Q: The target is MORN repeat variant, from Gammaproteobacteria, and the binder is a nanobody. Residues are numbered straight along each chain, not by an antibody scheme.
Target sequence: MSAKQETKIIRNEAGIKLAELEMIDGKPHGKTRQWSENGVLTLEAEMKNGQYHGPYKSWWANGNLKEVGSYREGKRVGSYQWYKPTGELWNEHSYE
Starting nanobody, the first parent: EVQLVESGGGLVQAGGSLRLSCVASGINISSQMMAWYRQPPGNERDWVATIIGDGTIFADSVKGRFTVSRDNAKNTLYLQMNSLEPEDTATYYCWDWSYGIWGQGTLVTVSS

Co-folded model of the target and the binder:
Amino acid sequence: MSAKQETKIIRNEAGIKLAELEMIDGKPHGKTRQWSENGVLTLEAEMKNGQYHGPYKSWWANGNLKEVGSYREGKRVGSYQWYKPTGELWNEHSYE
Amino acid sequence: EVQLVESGGGLVQAGGSLRLSCVASGINISSQMMAWYRQPPGNERDWVATIIGDGTIFADSVKGRFTVSRDNAKNTLYLQMNSLEPEDTATYYCWDWSYGIWGQGTLVTVSS
Repeated sequence: MSAKQETKIIRNEAGIKLAELEMIDGKPHGKTRQWSENGVLTLEAEMKNGQYHGPYKSWWANGNLKEVGSYREGKRVGSYQWYKPTGELWNEHSYE
Repeated sequence: EVQLVESGGGLVQAGGSLRLSCVASGINISSQMMAWYRQPPGNERDWVATIIGDGTIFADSVKGRFTVSRDNAKNTLYLQMNSLEPEDTATYYCWDWSYGIWGQGTLVTVSS
């Protein structure tokens, strides 16, 4: 029995793409991406069985890096960094 | 600090309706990609719906019966569930994609 794969796209009322979610068997699984209304990528992450699992990056609406880290089974793991909207490292933490 | 609190669950007859609420604190949900999930008894958590901006998508099993909305002034996400079936029985959770956090859940029981 093959897994049912698809990509779900979410658009605002004006038709602008705000998110893409890779799905397997009706659950987020694989790559997920989020954009601002101006087309700036604001989130890119990996999902497994409906939970974050793997690399995680997010960006401010101005395009500057916001967060970099990883998740395992929905929880942050390893090195995780937060950046200010101006681009400077603001904080970091090692999870686990 | 960041917290999601679901409410509005309860016992309802098949064919009935419920509206669930998810009140957020510590974050402003207006800019967040948010989702509803549900966990049927003895099963894994299943995706129900996602909202970002004014855009929404739904799992096929609930499409046409459920809607998602939010009230930014109340920092609250809603799940309107209509034409409920016994298979909709589950604990319902809201989830914030950016923070990766869950609420505690609210139980919905649909009797036949």
The structures are computed, and so is every verdict on binding, which rests on how a structure prediction model scored the interface; nothing here is measured. Take p.Ser98Glu first. Ser98 is in CDR3, where its backbone hydrogen-bonds to the target's Tyr56. What does the swap do?

A: Predicted affinity stays about level, so the parent is unchanged. Glu98 forms a salt bridge with the target's Lys66 but also sits near the target's Glu67, a like charge. The attraction and the repulsion may roughly cancel.

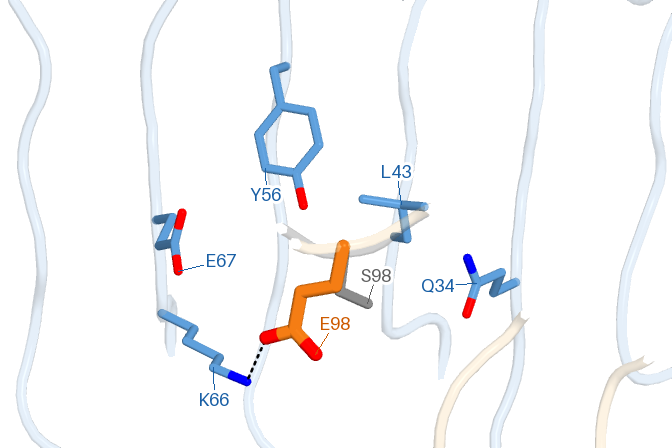
Close-up of p.Ser98Glu, with the old side chain in gray, the new one in orange and the target's Gln34, Leu43, Tyr56, Lys66 and Glu67 in blue. These views use one predicted model apiece and draw its polar contacts as dashes; the text follows the consensus of the predictions, so the two can differ.

Q: Next is p.Trp95Tyr, also in CDR3. Trp95 packs against the target's Tyr52. Does another aromatic residue serve there?

A: The mutant is expected to reduce affinity, and Trp95 stays. The model doesn't settle on a placement for Tyr95, so its contacts can't be read. A likely reason is size: tyrosine is aromatic too, but offers less surface to lay against Tyr52.

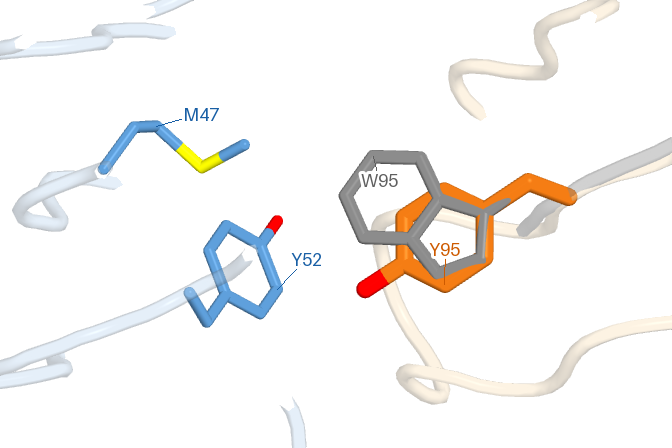
Close-up of p.Trp95Tyr, laid onto the earlier design's pose, with the target's Met47 and Tyr52.

Q: What about p.Gly55Tyr in CDR2? Gly55 only grazes the target's Ile10 and Arg11.

A: A predicted loss, so glycine is kept. The pose around Tyr55 is uncertain and gives no dependable contacts. Glycine has no side chain, so the bulk of tyrosine may simply be hard to fit this close to the target.

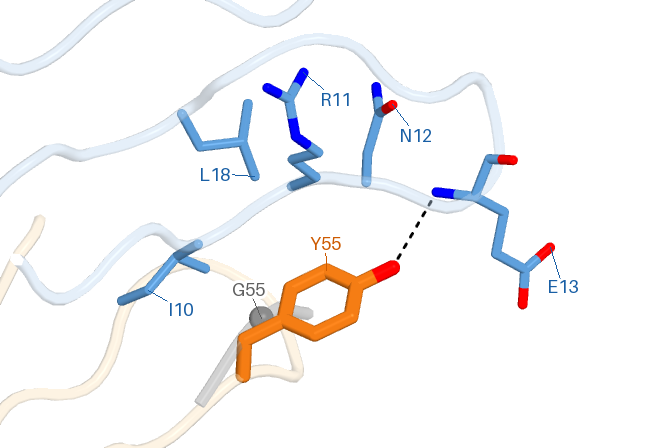
Close-up of p.Gly55Tyr, with the target's Ile10, Arg11, Asn12, Glu13 and Leu18.

Q: Now a double swap in CDR2, p.Asp54Glu/Phe58Leu. Asp54 packs against the target's Glu13 despite their like charges, while Phe58 has no steady contact with the target.

A: This mutant is expected to reduce affinity, and neither swap is carried forward. Neither Glu54 nor Leu58 holds a steady target contact. Further away, the binder's Tyr37 loses its hydrogen bond to the backbone of the target's Gly50, and the binder's Asp46 loses its salt bridge with the target's Lys27. Those lost polar contacts may account for the drop, but the pair can't be split into separate effects.

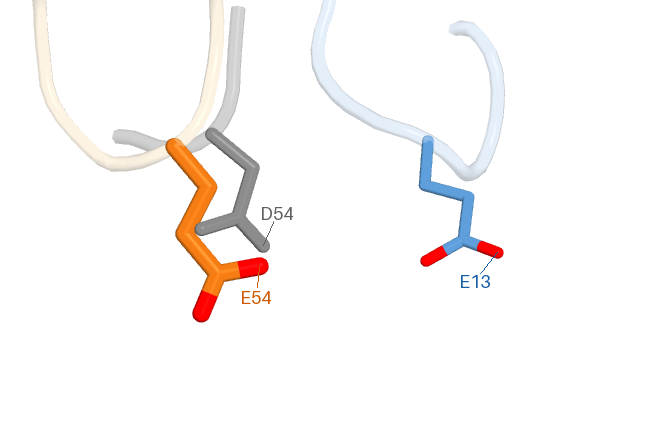
Close-up of p.Asp54Glu, with the target's Glu13.

Q: Back to CDR3, with p.Gly100Ser. Gly100 lightly brushes the target's Tyr71 and Gly74. What does a small polar side chain add?

A: A predicted gain, and Ser100 joins the parent. It now packs against the target's Tyr52 and Tyr71. The likely benefit is a little extra contact from a side chain small enough to fit between binder and target.

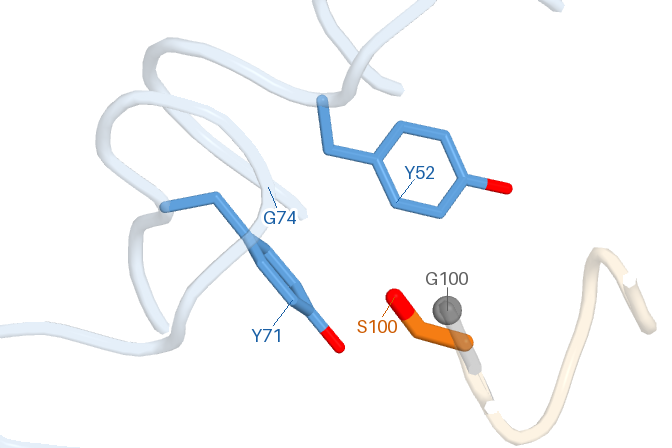
Close-up of p.Gly100Ser, with the target's Tyr52, Tyr71 and Gly74.

Q: With Ser100 in the parent, consider p.Ile52Val/Ser100Arg. Ile52, in CDR2, packs against the target's Ile10, Leu18 and Ala19; Ser100 packs against Tyr52 and Tyr71.

A: Together they are expected to reduce affinity sharply, so both positions revert. Neither new residue is placed with confidence. Valine gives up some nonpolar surface and arginine brings a long, charged chain to a spot held by a small one; either could hurt, and this mutant doesn't say which does.

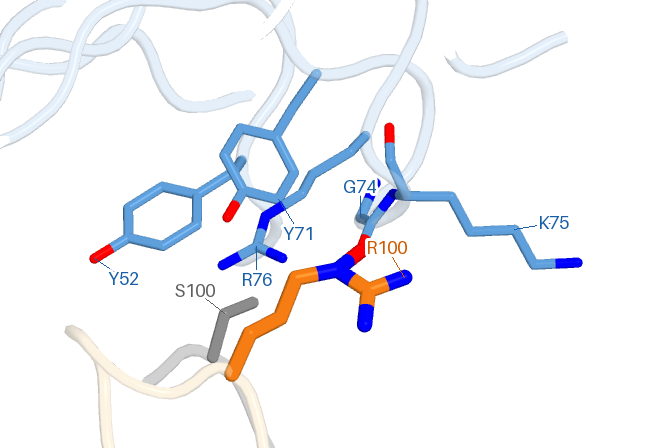
Close-up of p.Ser100Arg, with the target's Tyr52, Tyr71, Gly74, Lys75 and Arg76.

Q: Suppose position 100 becomes nonpolar instead, in p.Asp54Arg/Ser100Ile. In this parent Asp54 packs against the target's Asn12 and Glu13 and its side chain hydrogen-bonds to the backbone of Glu13, although the two acids repel. Ser100 still touches Tyr52 and Tyr71.

A: A large predicted loss; the parent keeps Asp54 and Ser100. On charge alone, arginine might be expected to suit Glu13, yet the model finds no reliable position for it, or for Ile100. One possible reason is that Asp54's hydrogen bond is worth more than relief from the like charge, but the paired swap leaves that open.

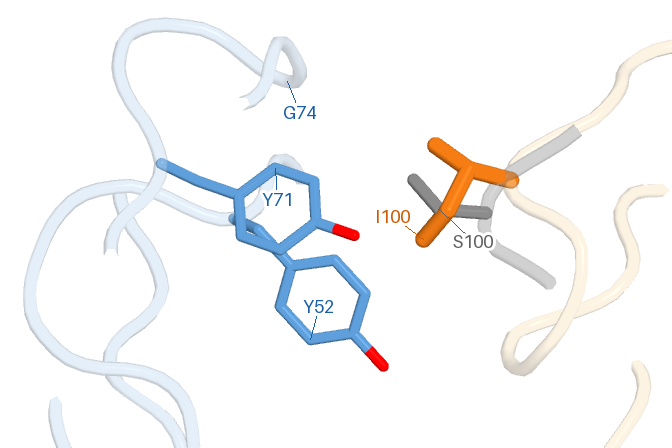
Close-up of p.Ser100Ile, with the target's Tyr52, Tyr71 and Gly74.

Q: Then p.Thr50Val/Gly55Asn, both in CDR2. Thr50 packs against the target's Ile10, and Gly55 just skims Ile10 and Arg11.

A: Affinity is predicted to fall steeply, and neither swap is kept. Both new side chains are left without a trustworthy placement. Valine is close to threonine in size but lacks its hydroxyl, while asparagine adds bulk where glycine had none. The added bulk is a plausible problem, though the two effects can't be separated.

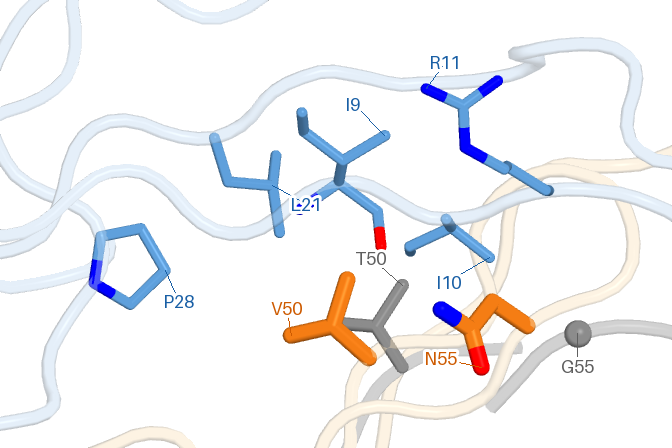
Close-up of p.Thr50Val/Gly55Asn, laid onto the earlier design's pose, with the target's Ile9, Ile10, Arg11, Leu21 and Pro28.

Q: Now p.Trp97Ile in CDR3. Trp97 packs against the target's Leu21, Pro28, Thr32, Met47 and Tyr52, and its backbone hydrogen-bonds to Tyr52.

A: This single swap is expected to reduce affinity greatly, so Trp97 remains. Ile97 packs only against Tyr52, and the hydrogen bond between the binder's Glu44 and the target's Asn49 goes too. Isoleucine is nonpolar but smaller and not aromatic, so it probably can't cover the surface that tryptophan does.

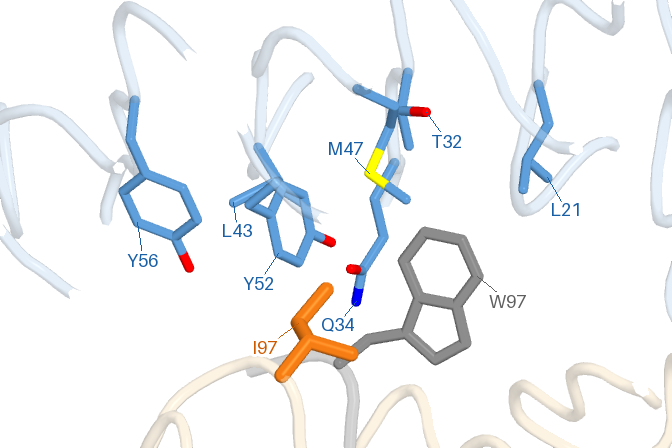
Close-up of p.Trp97Ile, with the target's Leu21, Thr32, Gln34, Leu43, Met47, Tyr52 and Tyr56.

Q: How does CDR2 take p.Thr50Tyr/Ile52Leu? Thr50 packs against Ile10, and Ile52 against Ile10, Leu18 and Ala19, all on the target.

A: Badly, by the model's reckoning: a large predicted loss, with the parent unchanged. Tyr50 packs against the target's Leu21 and Met23, and Leu52 against Ile10, Leu18 and Gln34, but the whole binding pose shifts. The side chain of the binder's Tyr37 no longer hydrogen-bonds to the backbone of Gly50, and Glu44 loses Asn49. The much larger tyrosine may be what displaces the binder, though leucine changed alongside it.

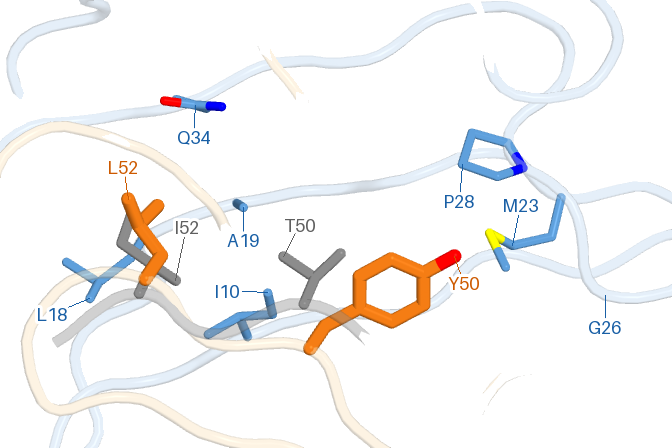
Close-up of p.Thr50Tyr/Ile52Leu, with the target's Ile10, Leu18, Ala19, Met23, Gly26, Pro28 and Gln34.

Q: Next, p.Thr56Ile/Ser100Arg. Thr56, in CDR2, barely reaches the target's Ile10; Ser100 packs against Tyr52 and Tyr71.

A: The mutant is expected to reduce affinity by a wide margin, and both residues stay as they were. Neither Ile56 nor Arg100 has a dependable pose. Arginine at 100 has now appeared in two poor pairs, which fits the idea that a long charged chain is unwelcome there, but it has never been tried alone.

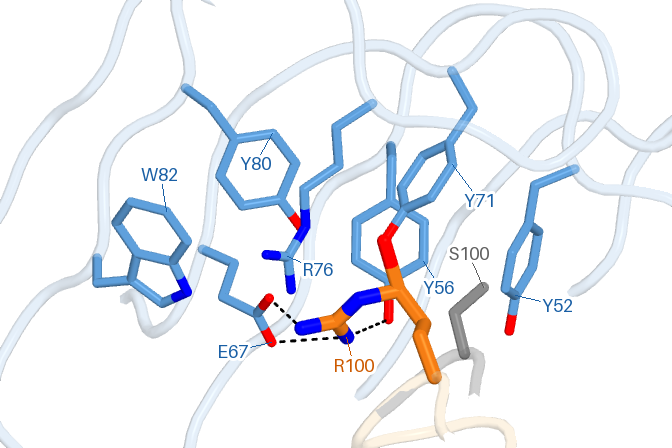
Close-up of p.Ser100Arg, with the target's Tyr52, Tyr56, Glu67, Tyr71, Arg76, Tyr80 and Trp82.

Q: Glutamate returns at 98 in p.Ser98Glu/Ser100Asn. In the parent, Ser98 makes its backbone hydrogen bond to Tyr56, and Ser100 packs against Tyr52 and Tyr71.

A: A large predicted gain, and both swaps enter the parent. Glu98 forms a salt bridge with Lys66. Asn100 packs against Tyr52, and its side chain hydrogen-bonds to the backbone of the target's Gly74. Elsewhere, the binder's Glu44 pairs with the target's Lys27 and its Asp60 with Lys4. Added polar and charged contacts are the likely reason. Glu98 alone was about level in the original background, but Asn100 hasn't been tested by itself, so the credit belongs to the pair.

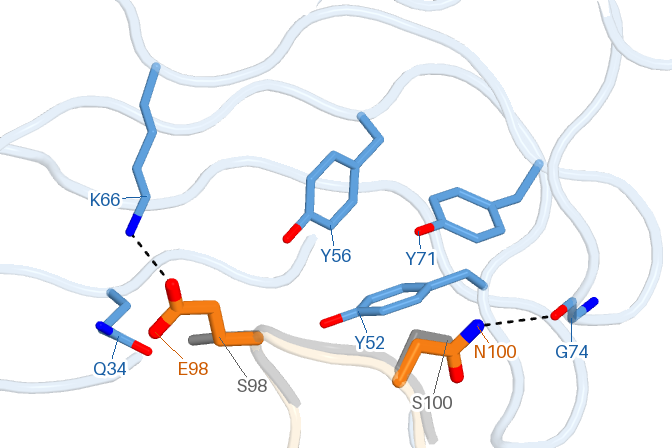
Close-up of p.Ser98Glu/Ser100Asn, with the target's Gln34, Tyr52, Tyr56, Lys66, Tyr71 and Gly74.

Q: From that parent, consider p.Phe58Glu/Trp95Leu. Phe58 only grazes the target's Lys8, and Trp95 packs against Tyr52.

A: Affinity is predicted to drop heavily, so both aromatics are retained. Neither replacement keeps a steady hold on the target. Even with Lys8 nearby, Glu58 forms no salt bridge. Leucine lacks the broad aromatic surface that tryptophan offers Tyr52, which may explain part of the loss, though Phe58 changed as well.

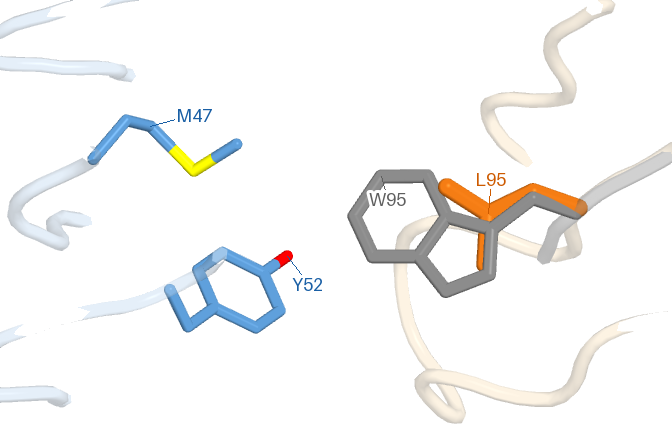
Close-up of p.Trp95Leu, with the target's Met47 and Tyr52.

Q: What of p.Thr56Ser/Ile57Thr in CDR2? Thr56 brushes Ile10, while Ile57 packs against Lys8 and Ile10.

A: The double mutant is expected to enhance affinity, and it becomes the parent. Ser56 still only brushes Ile10, and Thr57 packs against Ile10 but not Lys8. Around them, the binder's Thr50 also reaches Leu21 and the backbone of Phe58 hydrogen-bonds to Lys8, while Met33 gives up Ala19 and Leu21. Contacts are traded more than added, so they explain the gain only in part, and the two swaps can't be ranked.

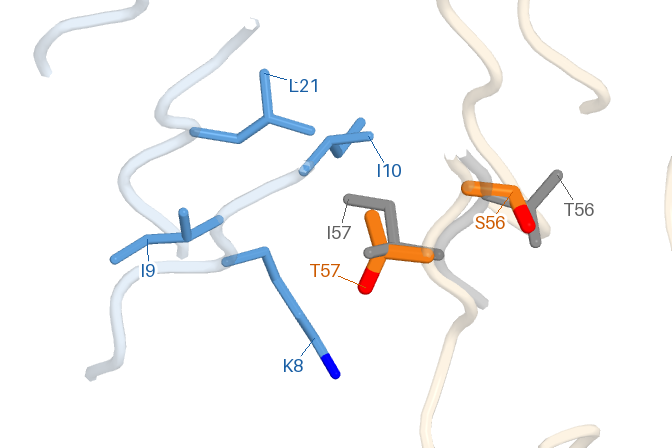
Close-up of p.Thr56Ser/Ile57Thr, with the target's Lys8, Ile9, Ile10 and Leu21.

Q: Position 57 changes again in p.Ile52Val/Thr57Lys. Ile52 now packs against the target's Ile10, Leu18 and Gln34, and Thr57 against Ile10.

A: A severe predicted loss; Ile52 and Thr57 both stay. The model commits to no position for either new side chain. Lysine would bring a positive charge to a region that includes the target's own Lys8, so repulsion is a reasonable suspect, but the shorter Val52 may contribute.

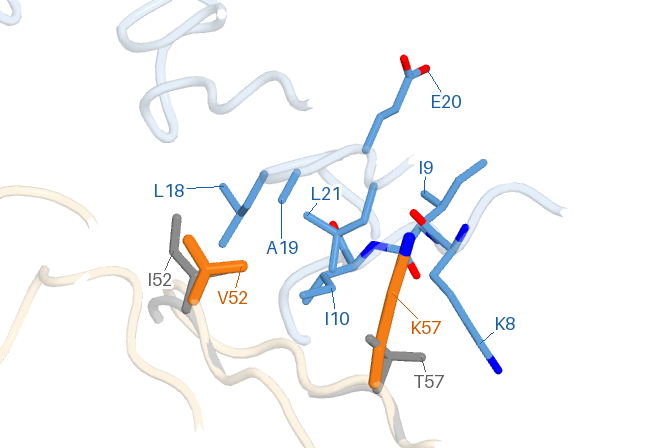
Close-up of p.Ile52Val/Thr57Lys, laid onto the earlier design's pose, with the target's Lys8, Ile9, Ile10, Leu18, Ala19, Glu20 and Leu21.

Q: A smaller change, then: p.Thr50Ser. Thr50 packs against the target's Ile10 and Leu21.

A: Even so, it is expected to reduce affinity, and threonine is kept. Ser50 merely skims Ile10 and Leu21. Met33 regains Ala19 and Leu21, and Trp95 gains Met47, without making up the difference in the prediction. Serine lacks threonine's methyl group, and that missing nonpolar contact is the likely cost.

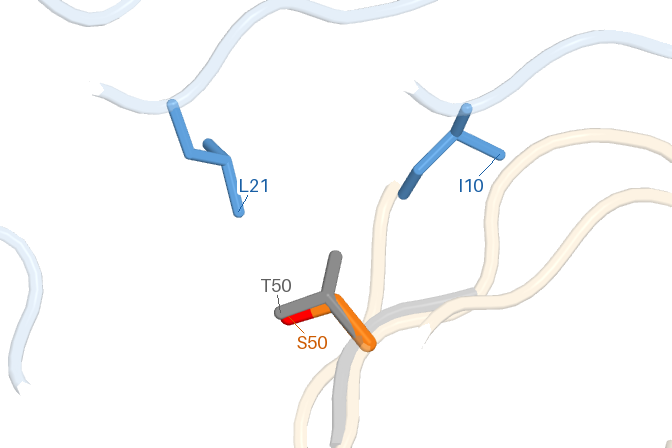
Close-up of p.Thr50Ser, with the target's Ile10 and Leu21.

Q: Now p.Ile52Leu/Gly53Asp. Ile52 packs against Ile10, Leu18 and Gln34, and neighbouring Gly53 lightly touches Leu18.

A: The predicted loss is large, and the parent holds. Neither Leu52 nor Asp53 gets a clear placement. Aspartate puts a charge beside the nonpolar Leu18, which is a plausible penalty, but leucine at 52 could also be at fault.

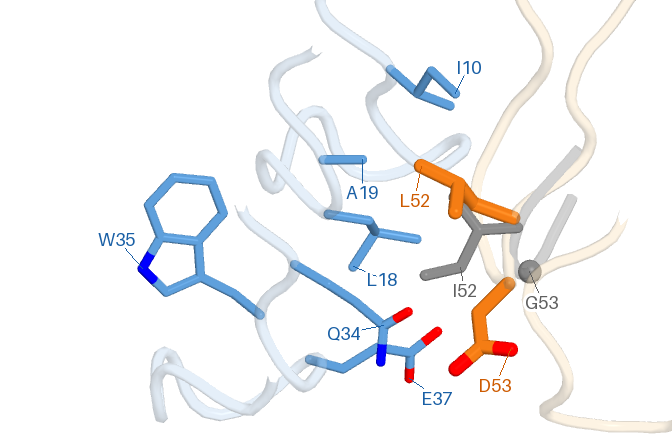
Close-up of p.Ile52Leu/Gly53Asp, laid onto the earlier design's pose, with the target's Ile10, Leu18, Ala19, Gln34, Trp35 and Glu37.

Q: Two earlier swaps meet in p.Asp54Arg/Trp97Ile. Asp54 packs against Asn12 and Glu13 and hydrogen-bonds to the backbone of Glu13; Trp97 packs against Leu21, Pro28, Thr32, Met47 and Tyr52, with its backbone hydrogen bond to Tyr52.

A: The mutant is expected to reduce affinity, so both original residues remain. Arg54 hardly touches Glu13, and Ile97 keeps only the backbone hydrogen bond to Tyr52. Glu98 also loses its salt bridge with Lys66. The loss of Trp97's broad nonpolar contact is a likely factor, but not one this pair isolates.

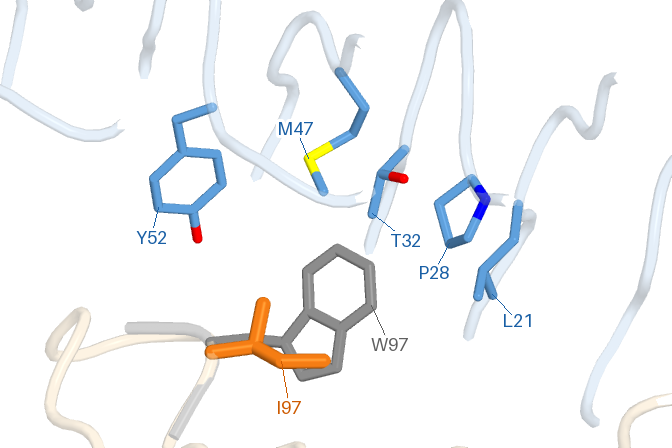
Close-up of p.Trp97Ile, with the target's Leu21, Pro28, Thr32, Met47 and Tyr52.

Q: And p.Ile52Pro/Phe58Leu? Ile52 packs against Ile10, Leu18 and Gln34, and the backbone of Phe58 hydrogen-bonds to Lys8.

A: A large predicted loss, with neither swap adopted. Both new residues lack a confident pose. Proline is rigid and has a different shape from isoleucine, so it may disturb the loop as well as the contact, though the leucine at 58 can't be ruled out.

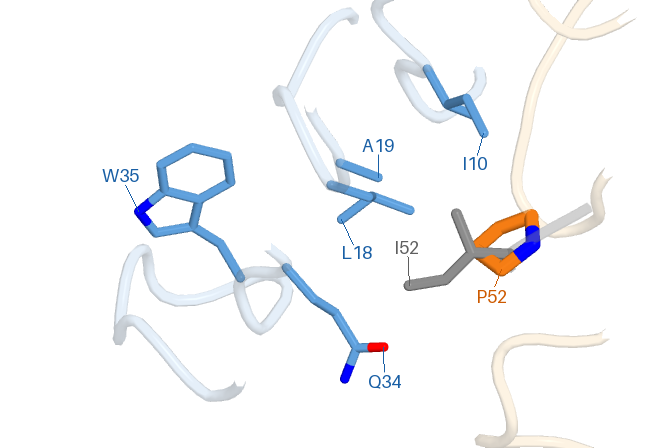
Close-up of p.Ile52Pro, laid onto the earlier design's pose, with the target's Ile10, Leu18, Ala19, Gln34 and Trp35.

Q: Which design is best overall, and how does it differ from the start?

A: The best is the parent that emerged from p.Thr56Ser/Ile57Thr. Relative to the start it carries p.Thr56Ser/Ile57Thr/Ser98Glu/Gly100Asn, and its predicted affinity is far better.
Final nanobody: EVQLVESGGGLVQAGGSLRLSCVASGINISSQMMAWYRQPPGNERDWVATIIGDGSTFADSVKGRFTVSRDNAKNTLYLQMNSLEPEDTATYYCWDWEYNIWGQGTLVTVSS

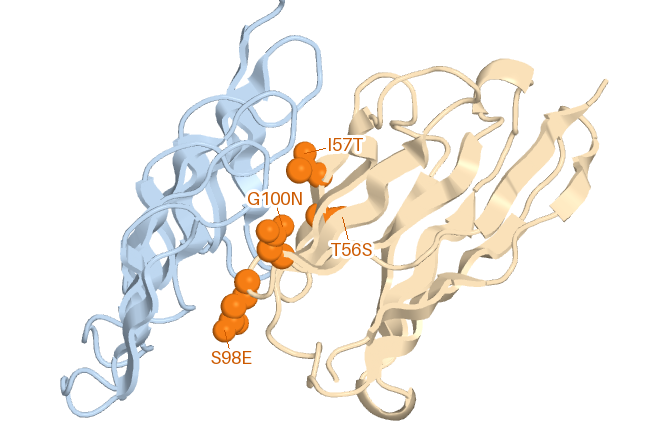
The whole final complex, with the target in pale blue, the binder in pale orange and the side chains that differ from the start as orange spheres.

Q: So what does this target want from a binder?

A: The predictions favor two tryptophans in CDR3. Trp97 covers a broad patch from Leu21 to Tyr52, and isoleucine there loses both alone and in a pair. Trp95 lies against Tyr52; tyrosine alone is worse, and leucine is part of a losing pair.

In CDR2, Thr50 and Ile52 meet the nonpolar surface around Ile10. At 50, serine alone loses, and valine and tyrosine appear only in losing pairs. At 52, valine, leucine and proline all fall in losing pairs, so isoleucine is the safer choice rather than a proven need. Glycine looks best at 55, where tyrosine alone is worse, and probably at 53. Small polar residues at 56 and 57 come with a gain as a pair; isoleucine at 56 and lysine at 57 belong to losing ones.

Position 100 favors a small polar side chain. Serine helps by itself and asparagine helps alongside Glu98, while arginine and isoleucine appear only in poor pairs. Glu98 can reach Lys66, but its value seems to depend on its surroundings, since alone it changes little. The target's lysines also suit the binder's acidic Glu44 and Asp60, although neither was varied.

Charge matching alone is a poor guide. Asp54 sits near Glu13, yet every mutant that replaces it, with glutamate or arginine, is predicted to be worse, always with a second swap present. What to avoid, then, is trimming the tryptophans, crowding the glycines, or placing long or charged side chains where small ones already fit.